Client: Which surface of the iron-sulfur cluster assembly protein CyaY does this antibody Fv cover?

The target: MNIAEFHQNIEQVWQKIEEELENQGADVDCETQGSVFTITFDNRTQIVINKQEPLLELWIASKLGGFHFAFKNGDWVSNDGQRFWDCFVEACAAHGENVQF

The starting antibody: VH: QVQLVESGGGVVRPGRSLRLSCAASGFTFSSSGMNWVRQAPGKGLEWVAYIRYDGSEKYYRDSVKGRFTISRDDSKNTLYLQMNSLRTEDTAVYYCARLTGFSSGSPSENIGMDVWGLGTTVTVSS VL: DIVMTQSPLSLSVTPGEPASISCRSSQSVLESYGLTWLDWYLQKPGHSPQLLIYLALVQYSGVPDRFSGSGSGTEYTLKISRVEAEDVGVYYCMQRLQPPYTFGQGTKLEIK

This is the structural model for those sequences.
Amino acid sequence: MNIAEFHQNIEQVWQKIEEELENQGADVDCETQGSVFTITFDNRTQIVINKQEPLLELWIASKLGGFHFAFKNGDWVSNDGQRFWDCFVEACAAHGENVQF
Amino acid sequence: QVQLVESGGGVVRPGRSLRLSCAASGFTFSSSGMNWVRQAPGKGLEWVAYIRYDGSEKYYRDSVKGRFTISRDDSKNTLYLQMNSLRTEDTAVYYCARLTGFSSGSPSENIGMDVWGLGTTVTVSS
Amino acid sequence: DIVMTQSPLSLSVTPGEPASISCRSSQSVLESYGLTWLDWYLQKPGHSPQLLIYLALVQYSGVPDRFSGSGSGTEYTLKISRVEAEDVGVYYCMQRLQPPYTFGQGTKLEIK
Repeated sequence: MNIAEFHQNIEQVWQKIEEELENQGADVDCETQGSVFTITFDNRTQIVINKQEPLLELWIASKLGGFHFAFKNGDWVSNDGQRFWDCFVEACAAHGENVQF
Repeated sequence: QVQLVESGGGVVRPGRSLRLSCAASGFTFSSSGMNWVRQAPGKGLEWVAYIRYDGSEKYYRDSVKGRFTISRDDSKNTLYLQMNSLRTEDTAVYYCARLTGFSSGSPSENIGMDVWGLGTTVTVSS
Repeated sequence: DIVMTQSPLSLSVTPGEPASISCRSSQSVLESYGLTWLDWYLQKPGHSPQLLIYLALVQYSGVPDRFSGSGSGTEYTLKISRVEAEDVGVYYCMQRLQPPYTFGQGTKLEIK
């Protein structure tokens, strides 16, 4: 995966998060600033997601801790096989929003 | 249960040496970066040293460079701090602290120092 | 070295009222990919420090939601929306962008 494809795949992640959280009625505020996507929940807690271009990785930090994912076969997957979207759903739940992805 | 237990503190004269140990349990020690942090009586927290999860990088505060050596033995789940040429200003409670994420092998550990020991006391007096 | 400067150094708060602690860095702790490597710790009397906030913004597991972090560049804030008696202790900011890693001086929080 080249740099351009990496950014394109990350943009799909940002877009899916914003669309699905809105469609599912989640009480959140999403903000993008450069390489960082921040989700602020009604309880004032936050999830921070960012793109790490030199590593071609997607990173998430939440109440559950920090996780790193690489793009493999159409999915964002951690070294131990966890899917980004499963991690993201669990993180949202820990921050008070039950969502599906 | 995730736990860190420090030992090896004591009372020594200036110029002497001590070796601190930190025994880890309840997590994969070889996947975590480790720190030593100290606190002089009545004072704030002071970072002392860091060692990467694989031992490949070590950093020290300037005041201990050349005197202190951080090391790890992953087969024993133990972190060490060898303290040589001790000075009265090294008097403190010494904490070990885990710096880790859930995924192993990442060089940028996202979580701060999430697990701390109870500390071991080092007193350097003449 | 990156110097971390906290204000105020001491705080006396009526239970149920908000509190705010500032931390200023002598240079930015924002890394080139947008993450801010700044943590907040609480040391309760007689205890080891505990992590409250990491990456300036993110609440650690088990930390009450009344604790929140904000800021970027060189100015960072820890807020407690409603102070409780269990919040007594000394609060530290710490930068992890580059060695030597450095703490602020600490802010002692007391209940009136």

Consultant: It covers a face of beta strands and the adjoining loops. The light chain lies across target Val48, Asn50, Trp59 and Ala61 and reaches the Ser62 to Gly65 loop, while heavy CDR3 meets target Gly65, Phe67 and His68. Numbering runs sequentially along each chain, and antibody residues are marked heavy or light. All structures and binding effects here are computed predictions, not experimental findings.

Client: What comes of heavy E109S + light Y33D + light L35F?

Consultant: This mutant is predicted to impair binding severely. Originally, light Tyr33 rests on target Gln52 and Pro54, light Leu35 rests on target Asn50 and Trp59, and heavy Glu109 has no stable partner. The mutant cannot be placed reliably, so no single swap takes the blame.

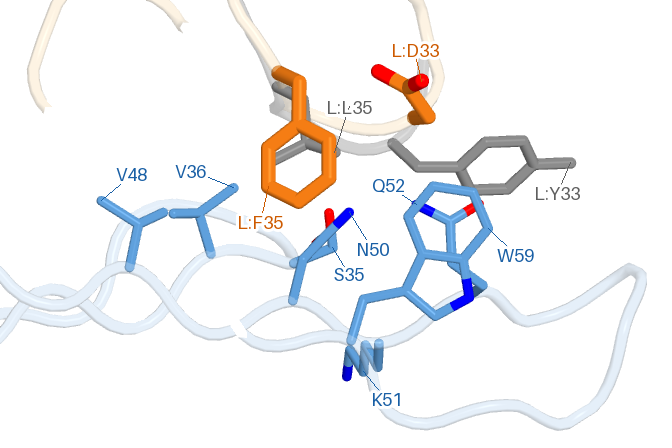
Light Y33D + light L35F near target Asn50, Gln52 and Trp59, with old side chains gray, new ones orange and target residues blue. Dashes in these pictures mark polar contacts in a single prediction; the text goes by what most predictions agree on, which may be fewer bonds.

Client: And heavy S103I?

Consultant: It is predicted to diminish binding. The serine grazes target Gly66, Phe67 and His68, whereas isoleucine finds no lasting contact. A branched, nonpolar side chain may fit poorly beside this strand.

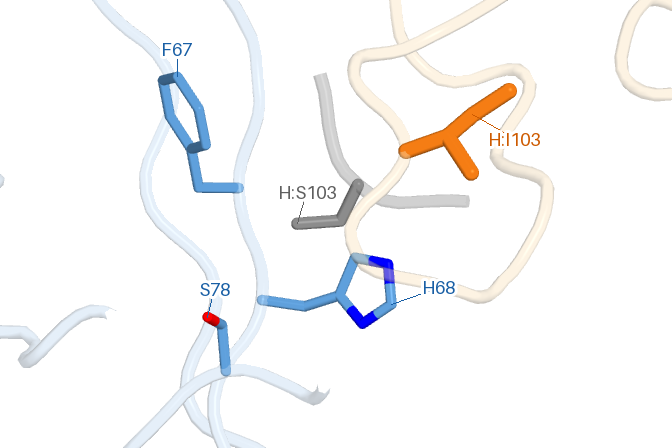
Heavy S103I beside target Phe67, His68 and Ser78.

Client: What about light G34N, in CDR1?

Consultant: The swap is predicted to impair binding. Glycine only brushes target Val36; asparagine leans on it and hydrogen-bonds to the target Ser35 backbone. However, neighboring light Tyr33 loses its hold on target Asn50 and Gln52, suggesting that the added side chain disturbs the loop.

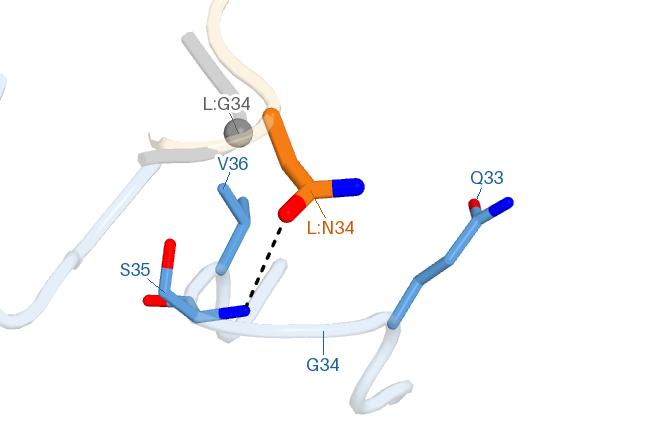
Light G34N with target Ser35 and Val36.

Client: How does heavy N110Q + light Y54T fare?

Consultant: The pair is predicted to diminish binding greatly, and yields no trustworthy pose. Heavy Asn110 merely skims target Trp59, but light Tyr54, a framework residue, covers target Ala61 and Gly65 and hydrogen-bonds to the Ser62 and Gly65 backbone. Threonine probably lacks that reach, though the swaps are not separated.

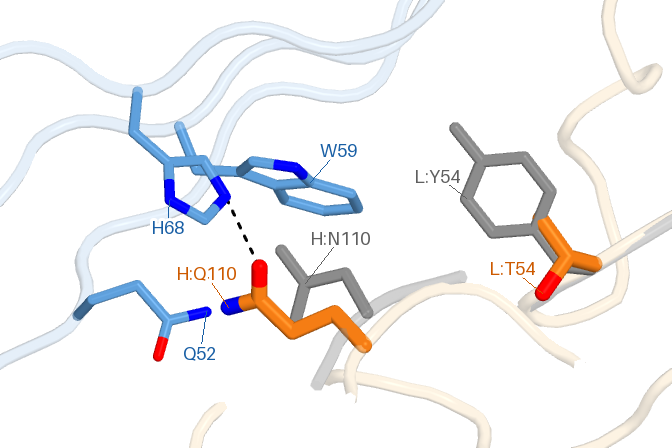
Heavy N110Q + light Y54T, with the old binder laid onto the new pose, near target Gln52, Trp59 and His68.

Client: What does light Q59A do?

Consultant: It is predicted to impair binding. This CDR2 glutamine lies against target Thr45 and Lys63, while alanine hardly reaches Ser62 and Lys63. The longer side chain seems useful for spanning that gap.

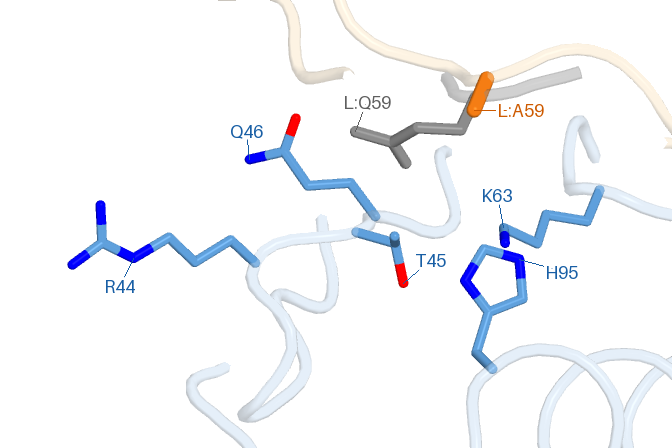
Light Q59A near target Thr45, Gln46 and Lys63.

Client: And light L35F by itself?

Consultant: This is predicted to diminish binding sharply. Phenylalanine meets target Asn50 and Trp59 as leucine does, but light Tyr54 loses its hydrogen bond to target Gly65, and light Leu57 leaves target Gln46. In this background, the larger ring may displace nearby parts of the interface.

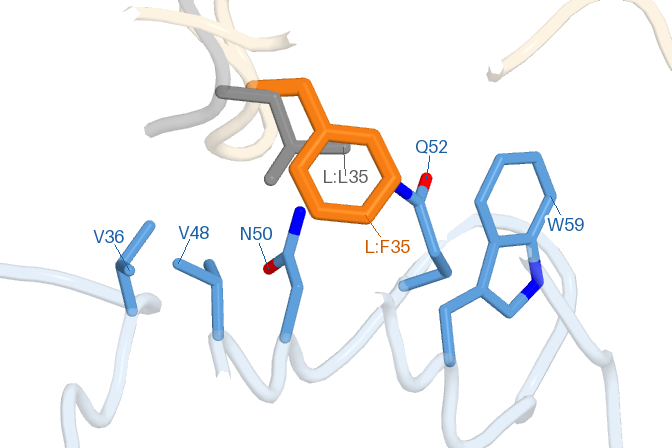
Light L35F against target Val48, Asn50 and Trp59.

Client: What about heavy G101D + heavy S103G + heavy G112Y?

Consultant: Together they are predicted to impair binding. All start with little or no contact. Heavy Asp101 stays marginal, heavy Gly103 bonds backbone to backbone with target Asn79, and heavy Tyr112 takes over target Gly65 from heavy Ile111. Lost light-chain packing on target Gln52 and Gln46 may outweigh those gains.

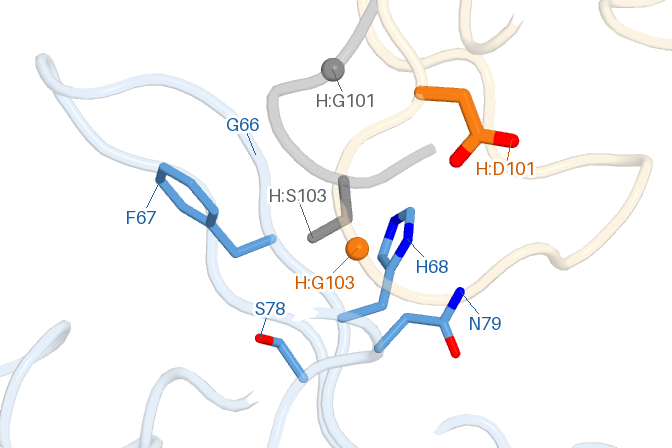
Heavy S103G + heavy G101D near target Gly66, His68 and Asn79.

Client: And heavy N110G + heavy I111D + light V58I?

Consultant: That mutant is predicted to diminish binding. Heavy Gly110 gives up a faint touch on target Trp59, and heavy Asp111 stays against target Gly65, possibly an awkward place for a charge. Light Ile58 adds target Gln46 to valine's contacts, but light Leu57 loses target Gln46 and Val48. The individual costs are unresolved.

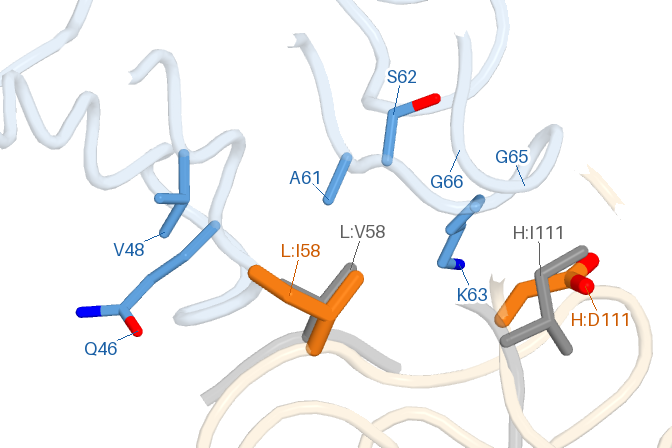
Light V58I + heavy I111D with target Gln46, Val48, Ala61 and Gly65.

Client: What happens with light Y33N alone?

Consultant: It is predicted to impair binding drastically, so the starting antibody remains the parent sequence. Tyrosine provides a backbone hydrogen bond to target Asn50 and packing against Gln52 and Pro54; with asparagine, no dependable pose emerges. The starting interface may rely on that packing.

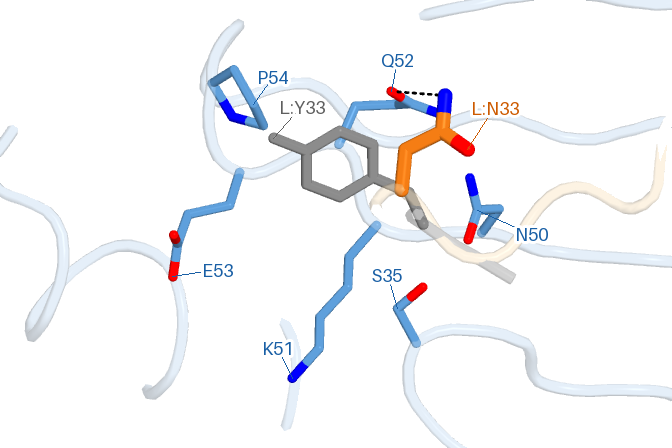
Light Y33N near target Asn50, Gln52 and Pro54.

Client: How about heavy S103G + heavy I111S + light Y33D?

Consultant: This combination is predicted to boost binding and becomes the parent sequence. Heavy Ser111 trades isoleucine's packing on target Gly65 for a hydrogen bond to the Gly66 backbone. Light Asp33 leaves target Pro54 but keeps Asn50 and adds hydrogen bonds to Ser35 and Gln52. Heavy Gly103 makes only glancing contact. Polar bonds plausibly compensate for lost bulk, but the credit belongs to the set.

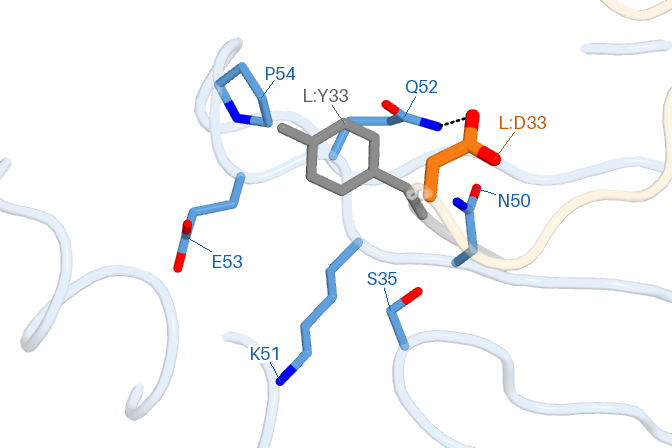
Light Y33D with target Ser35, Asn50 and Gln52.

Client: From there, what does light W37S + light L57H do?

Consultant: Predicted binding is about unchanged, and neither swap is kept. Light Ser37 loses tryptophan's contact with target Trp59, while light His57, like leucine, only skims target Gln46. The pose shifts and heavy Thr100 engages target Gly65 and Gly66, perhaps offsetting the loss.

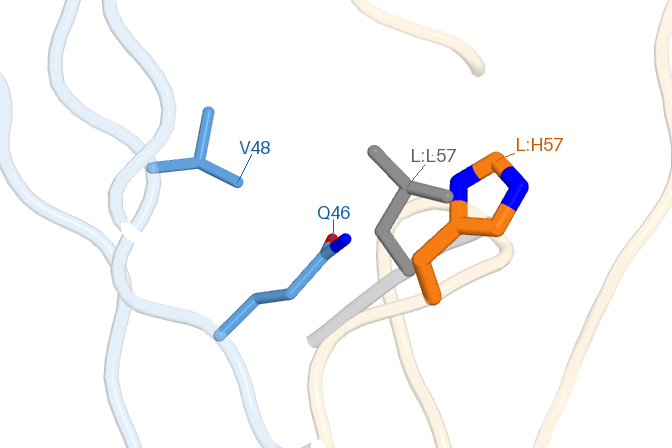
Light L57H beside target Gln46 and Val48.

Client: And heavy M113R?

Consultant: It is predicted to improve binding and is carried forward. Neither methionine nor arginine contacts the target consistently, so direct contacts don't explain this. Heavy Phe102, however, now settles against target Trp59, Ile60 and Ala61, suggesting an indirect effect on the shape of heavy CDR3.

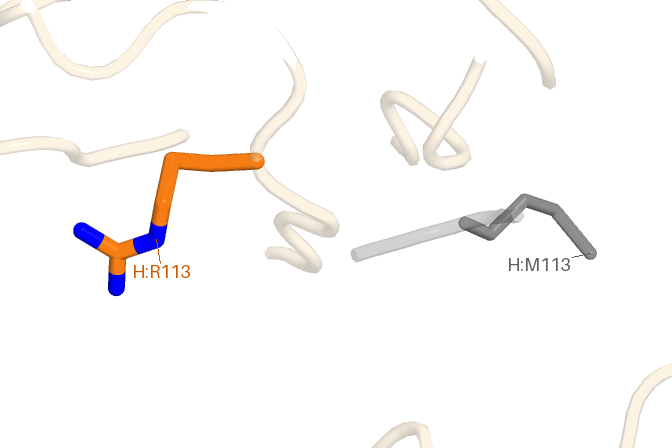
Heavy M113R, with the old binder laid onto the new pose and no target residue close enough to draw.

Client: What about heavy G101D + heavy G112Y + light L35F?

Consultant: Binding is predicted to stay level, so the parent sequence stands. Both heavy positions remain at the fringe. Light Phe35 adds target Val48 to leucine's contacts, but light Asp33 loses target Asn50 and Gln52. Phenylalanine's effect apparently depends on the surrounding sequence.

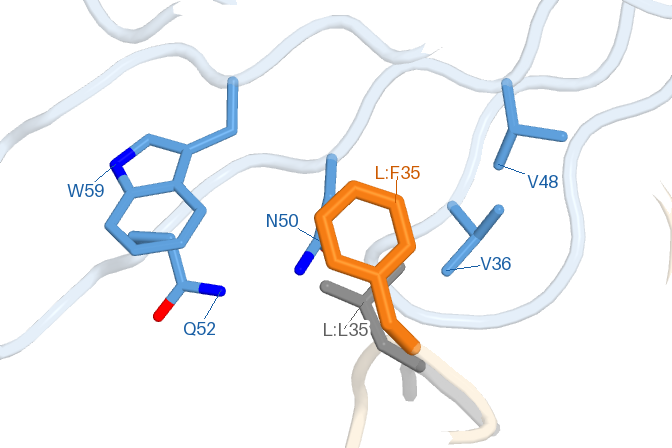
Light L35F among target Val48, Asn50, Gln52 and Trp59.

Client: How does heavy T100L + light D33N turn out?

Consultant: The pair is predicted to boost binding, and both swaps enter the parent sequence. Heavy Leu100 sits against target Gly65, which threonine only brushes; a glycine leaves backbone exposed for a nonpolar side chain to cover. Light Asn33 keeps aspartate's bonds to target Asn50 and Gln52, though not Ser35. Either swap could contribute.

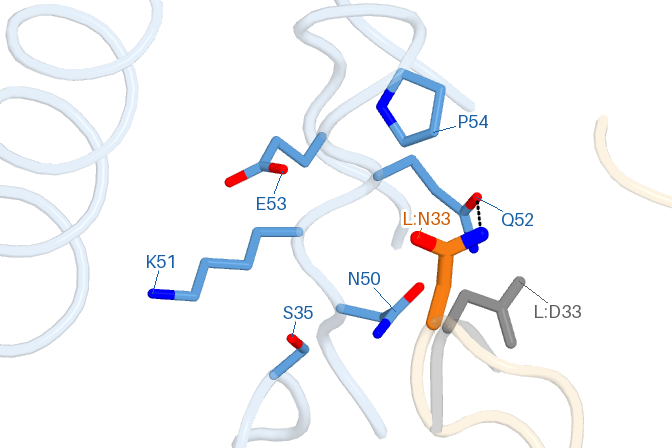
Light D33N near target Ser35, Asn50 and Gln52.

Client: What if light N33D is made alone?

Consultant: It is predicted to impair binding, though with some doubt, and asparagine stays. Both residues make the same contacts with target Asn50 and Gln52, which therefore offer no explanation. Farther away, heavy Ser106 loses touch with target Gln82.

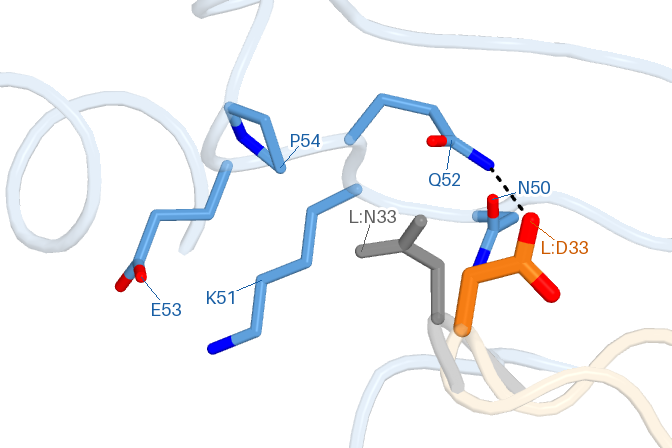
Light N33D beside target Asn50 and Gln52.

Client: And heavy G103S?

Consultant: Restoring serine is predicted to improve binding slightly, and it is kept. Either residue pairs its backbone with those of target Gly66 and His68. With contacts unchanged, one possibility is that the less flexible serine steadies this arrangement.

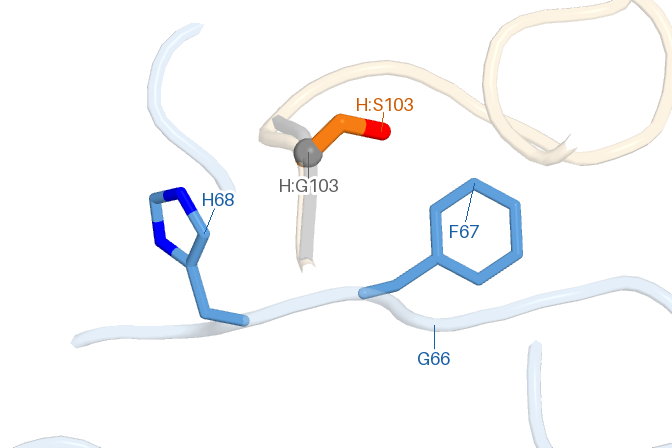
Heavy G103S along target Gly66, Phe67 and His68.

Client: What comes of heavy L100S + light N33Y?

Consultant: This mutant is predicted to diminish binding slightly. Heavy Ser100 loses leucine's contact with target Gly65. Light Tyr33 regains target Pro54 but lacks asparagine's hydrogen bond to Gln52. New heavy-chain backbone bonds to target Gly66 and His68 may soften the cost.

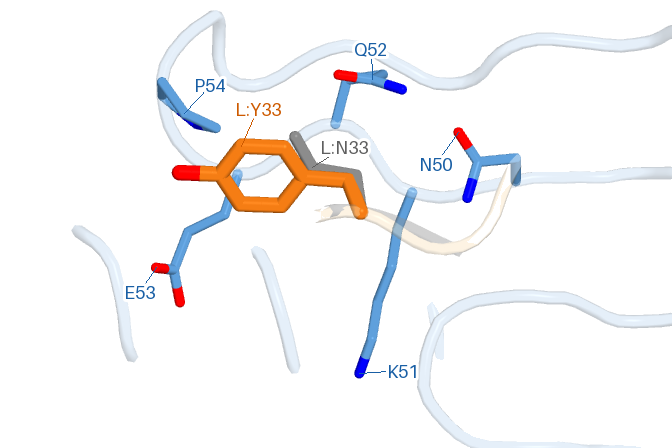
Light N33Y with target Asn50, Gln52 and Pro54.

Client: And heavy G112Y on its own?

Consultant: The swap is predicted to impair binding. Tyrosine presses against target Leu64 and Phe67, which glycine scarcely reaches, yet light Asn33 loses its hydrogen bond to target Gln52. Extra bulk here may alter how the other chain sits.

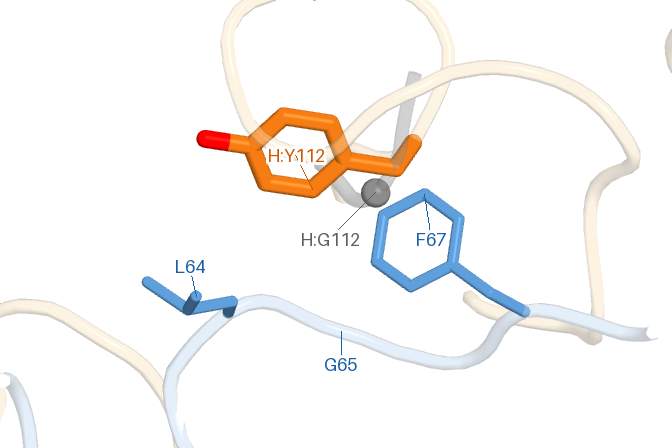
Heavy G112Y near target Leu64, Gly65 and Phe67.

Client: What does light N33D do with heavy Ser103 in place?

Consultant: It is predicted to leave binding essentially unchanged and is not adopted. Aspartate preserves the contacts with target Asn50 and Gln52 and adds a backbone bond to Ser35. Any preference for asparagine thus looks small or dependent on context.

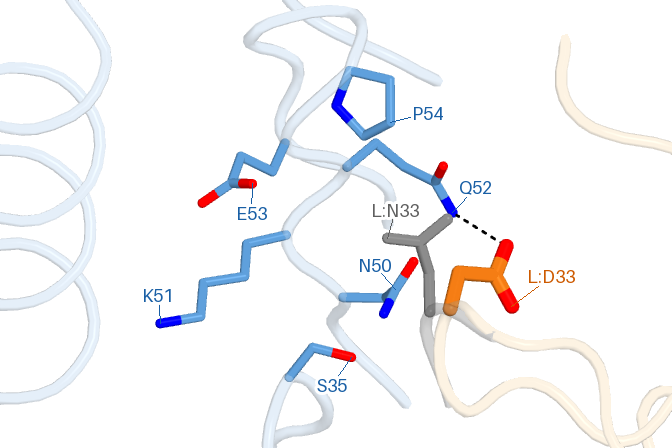
Light N33D with target Ser35, Asn50 and Gln52.

Client: Which sequence comes out best overall?

Consultant: The one carrying heavy T100L + heavy I111S + heavy M113R + light Y33N. It is predicted to improve binding greatly over the start, with a confidently modelled interface.

Its sequence: VH: QVQLVESGGGVVRPGRSLRLSCAASGFTFSSSGMNWVRQAPGKGLEWVAYIRYDGSEKYYRDSVKGRFTISRDDSKNTLYLQMNSLRTEDTAVYYCARLLGFSSGSPSENSGRDVWGLGTTVTVSS VL: DIVMTQSPLSLSVTPGEPASISCRSSQSVLESNGLTWLDWYLQKPGHSPQLLIYLALVQYSGVPDRFSGSGSGTEYTLKISRVEAEDVGVYYCMQRLQPPYTFGQGTKLEIK

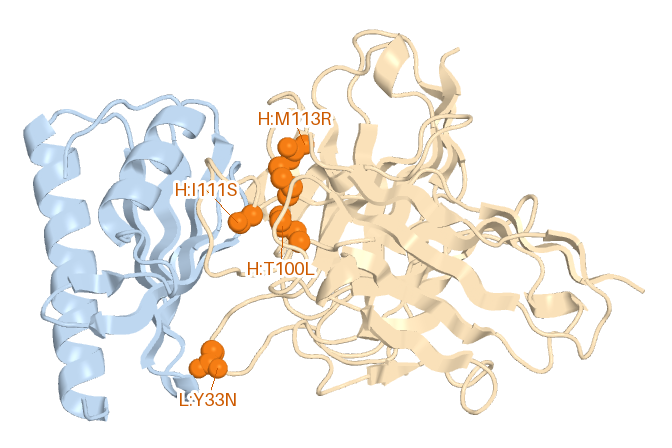
The whole final complex, with the target pale blue, the binder pale orange and side chains that differ from the start as orange spheres.

Client: So what does this target want from a binder?

Consultant: The predictions favor close contact with its backbone from Ser62 to His68. In heavy CDR3, that means nonpolar Leu100 over target Gly65, small heavy Ser103 pairing with target Gly66 and His68, and aromatic heavy Phe102 against target Trp59, Ile60, Ala61 and Phe67. Heavy Arg113 appears to help indirectly, while the value of heavy Ser111 alone is unknown.

On the light side, they favor keeping light Tyr54 bonded to target Ser62 and Gly65, light Leu35 on target Asn50 and Trp59, and the long, polar light Gln59 at target Thr45 and Lys63. That lysine also forms a salt bridge with light Asp65. Light position 33 suits asparagine or aspartate bonded to target Gln52, but only alongside the heavy-chain changes.

They argue against isoleucine at heavy 103, added bulk at heavy 112 or light 34 and 35, and shortening light Gln59 or, probably, light Tyr54. On this surface, a larger side chain often gains a local contact while one elsewhere is lost, leaving predicted binding no better.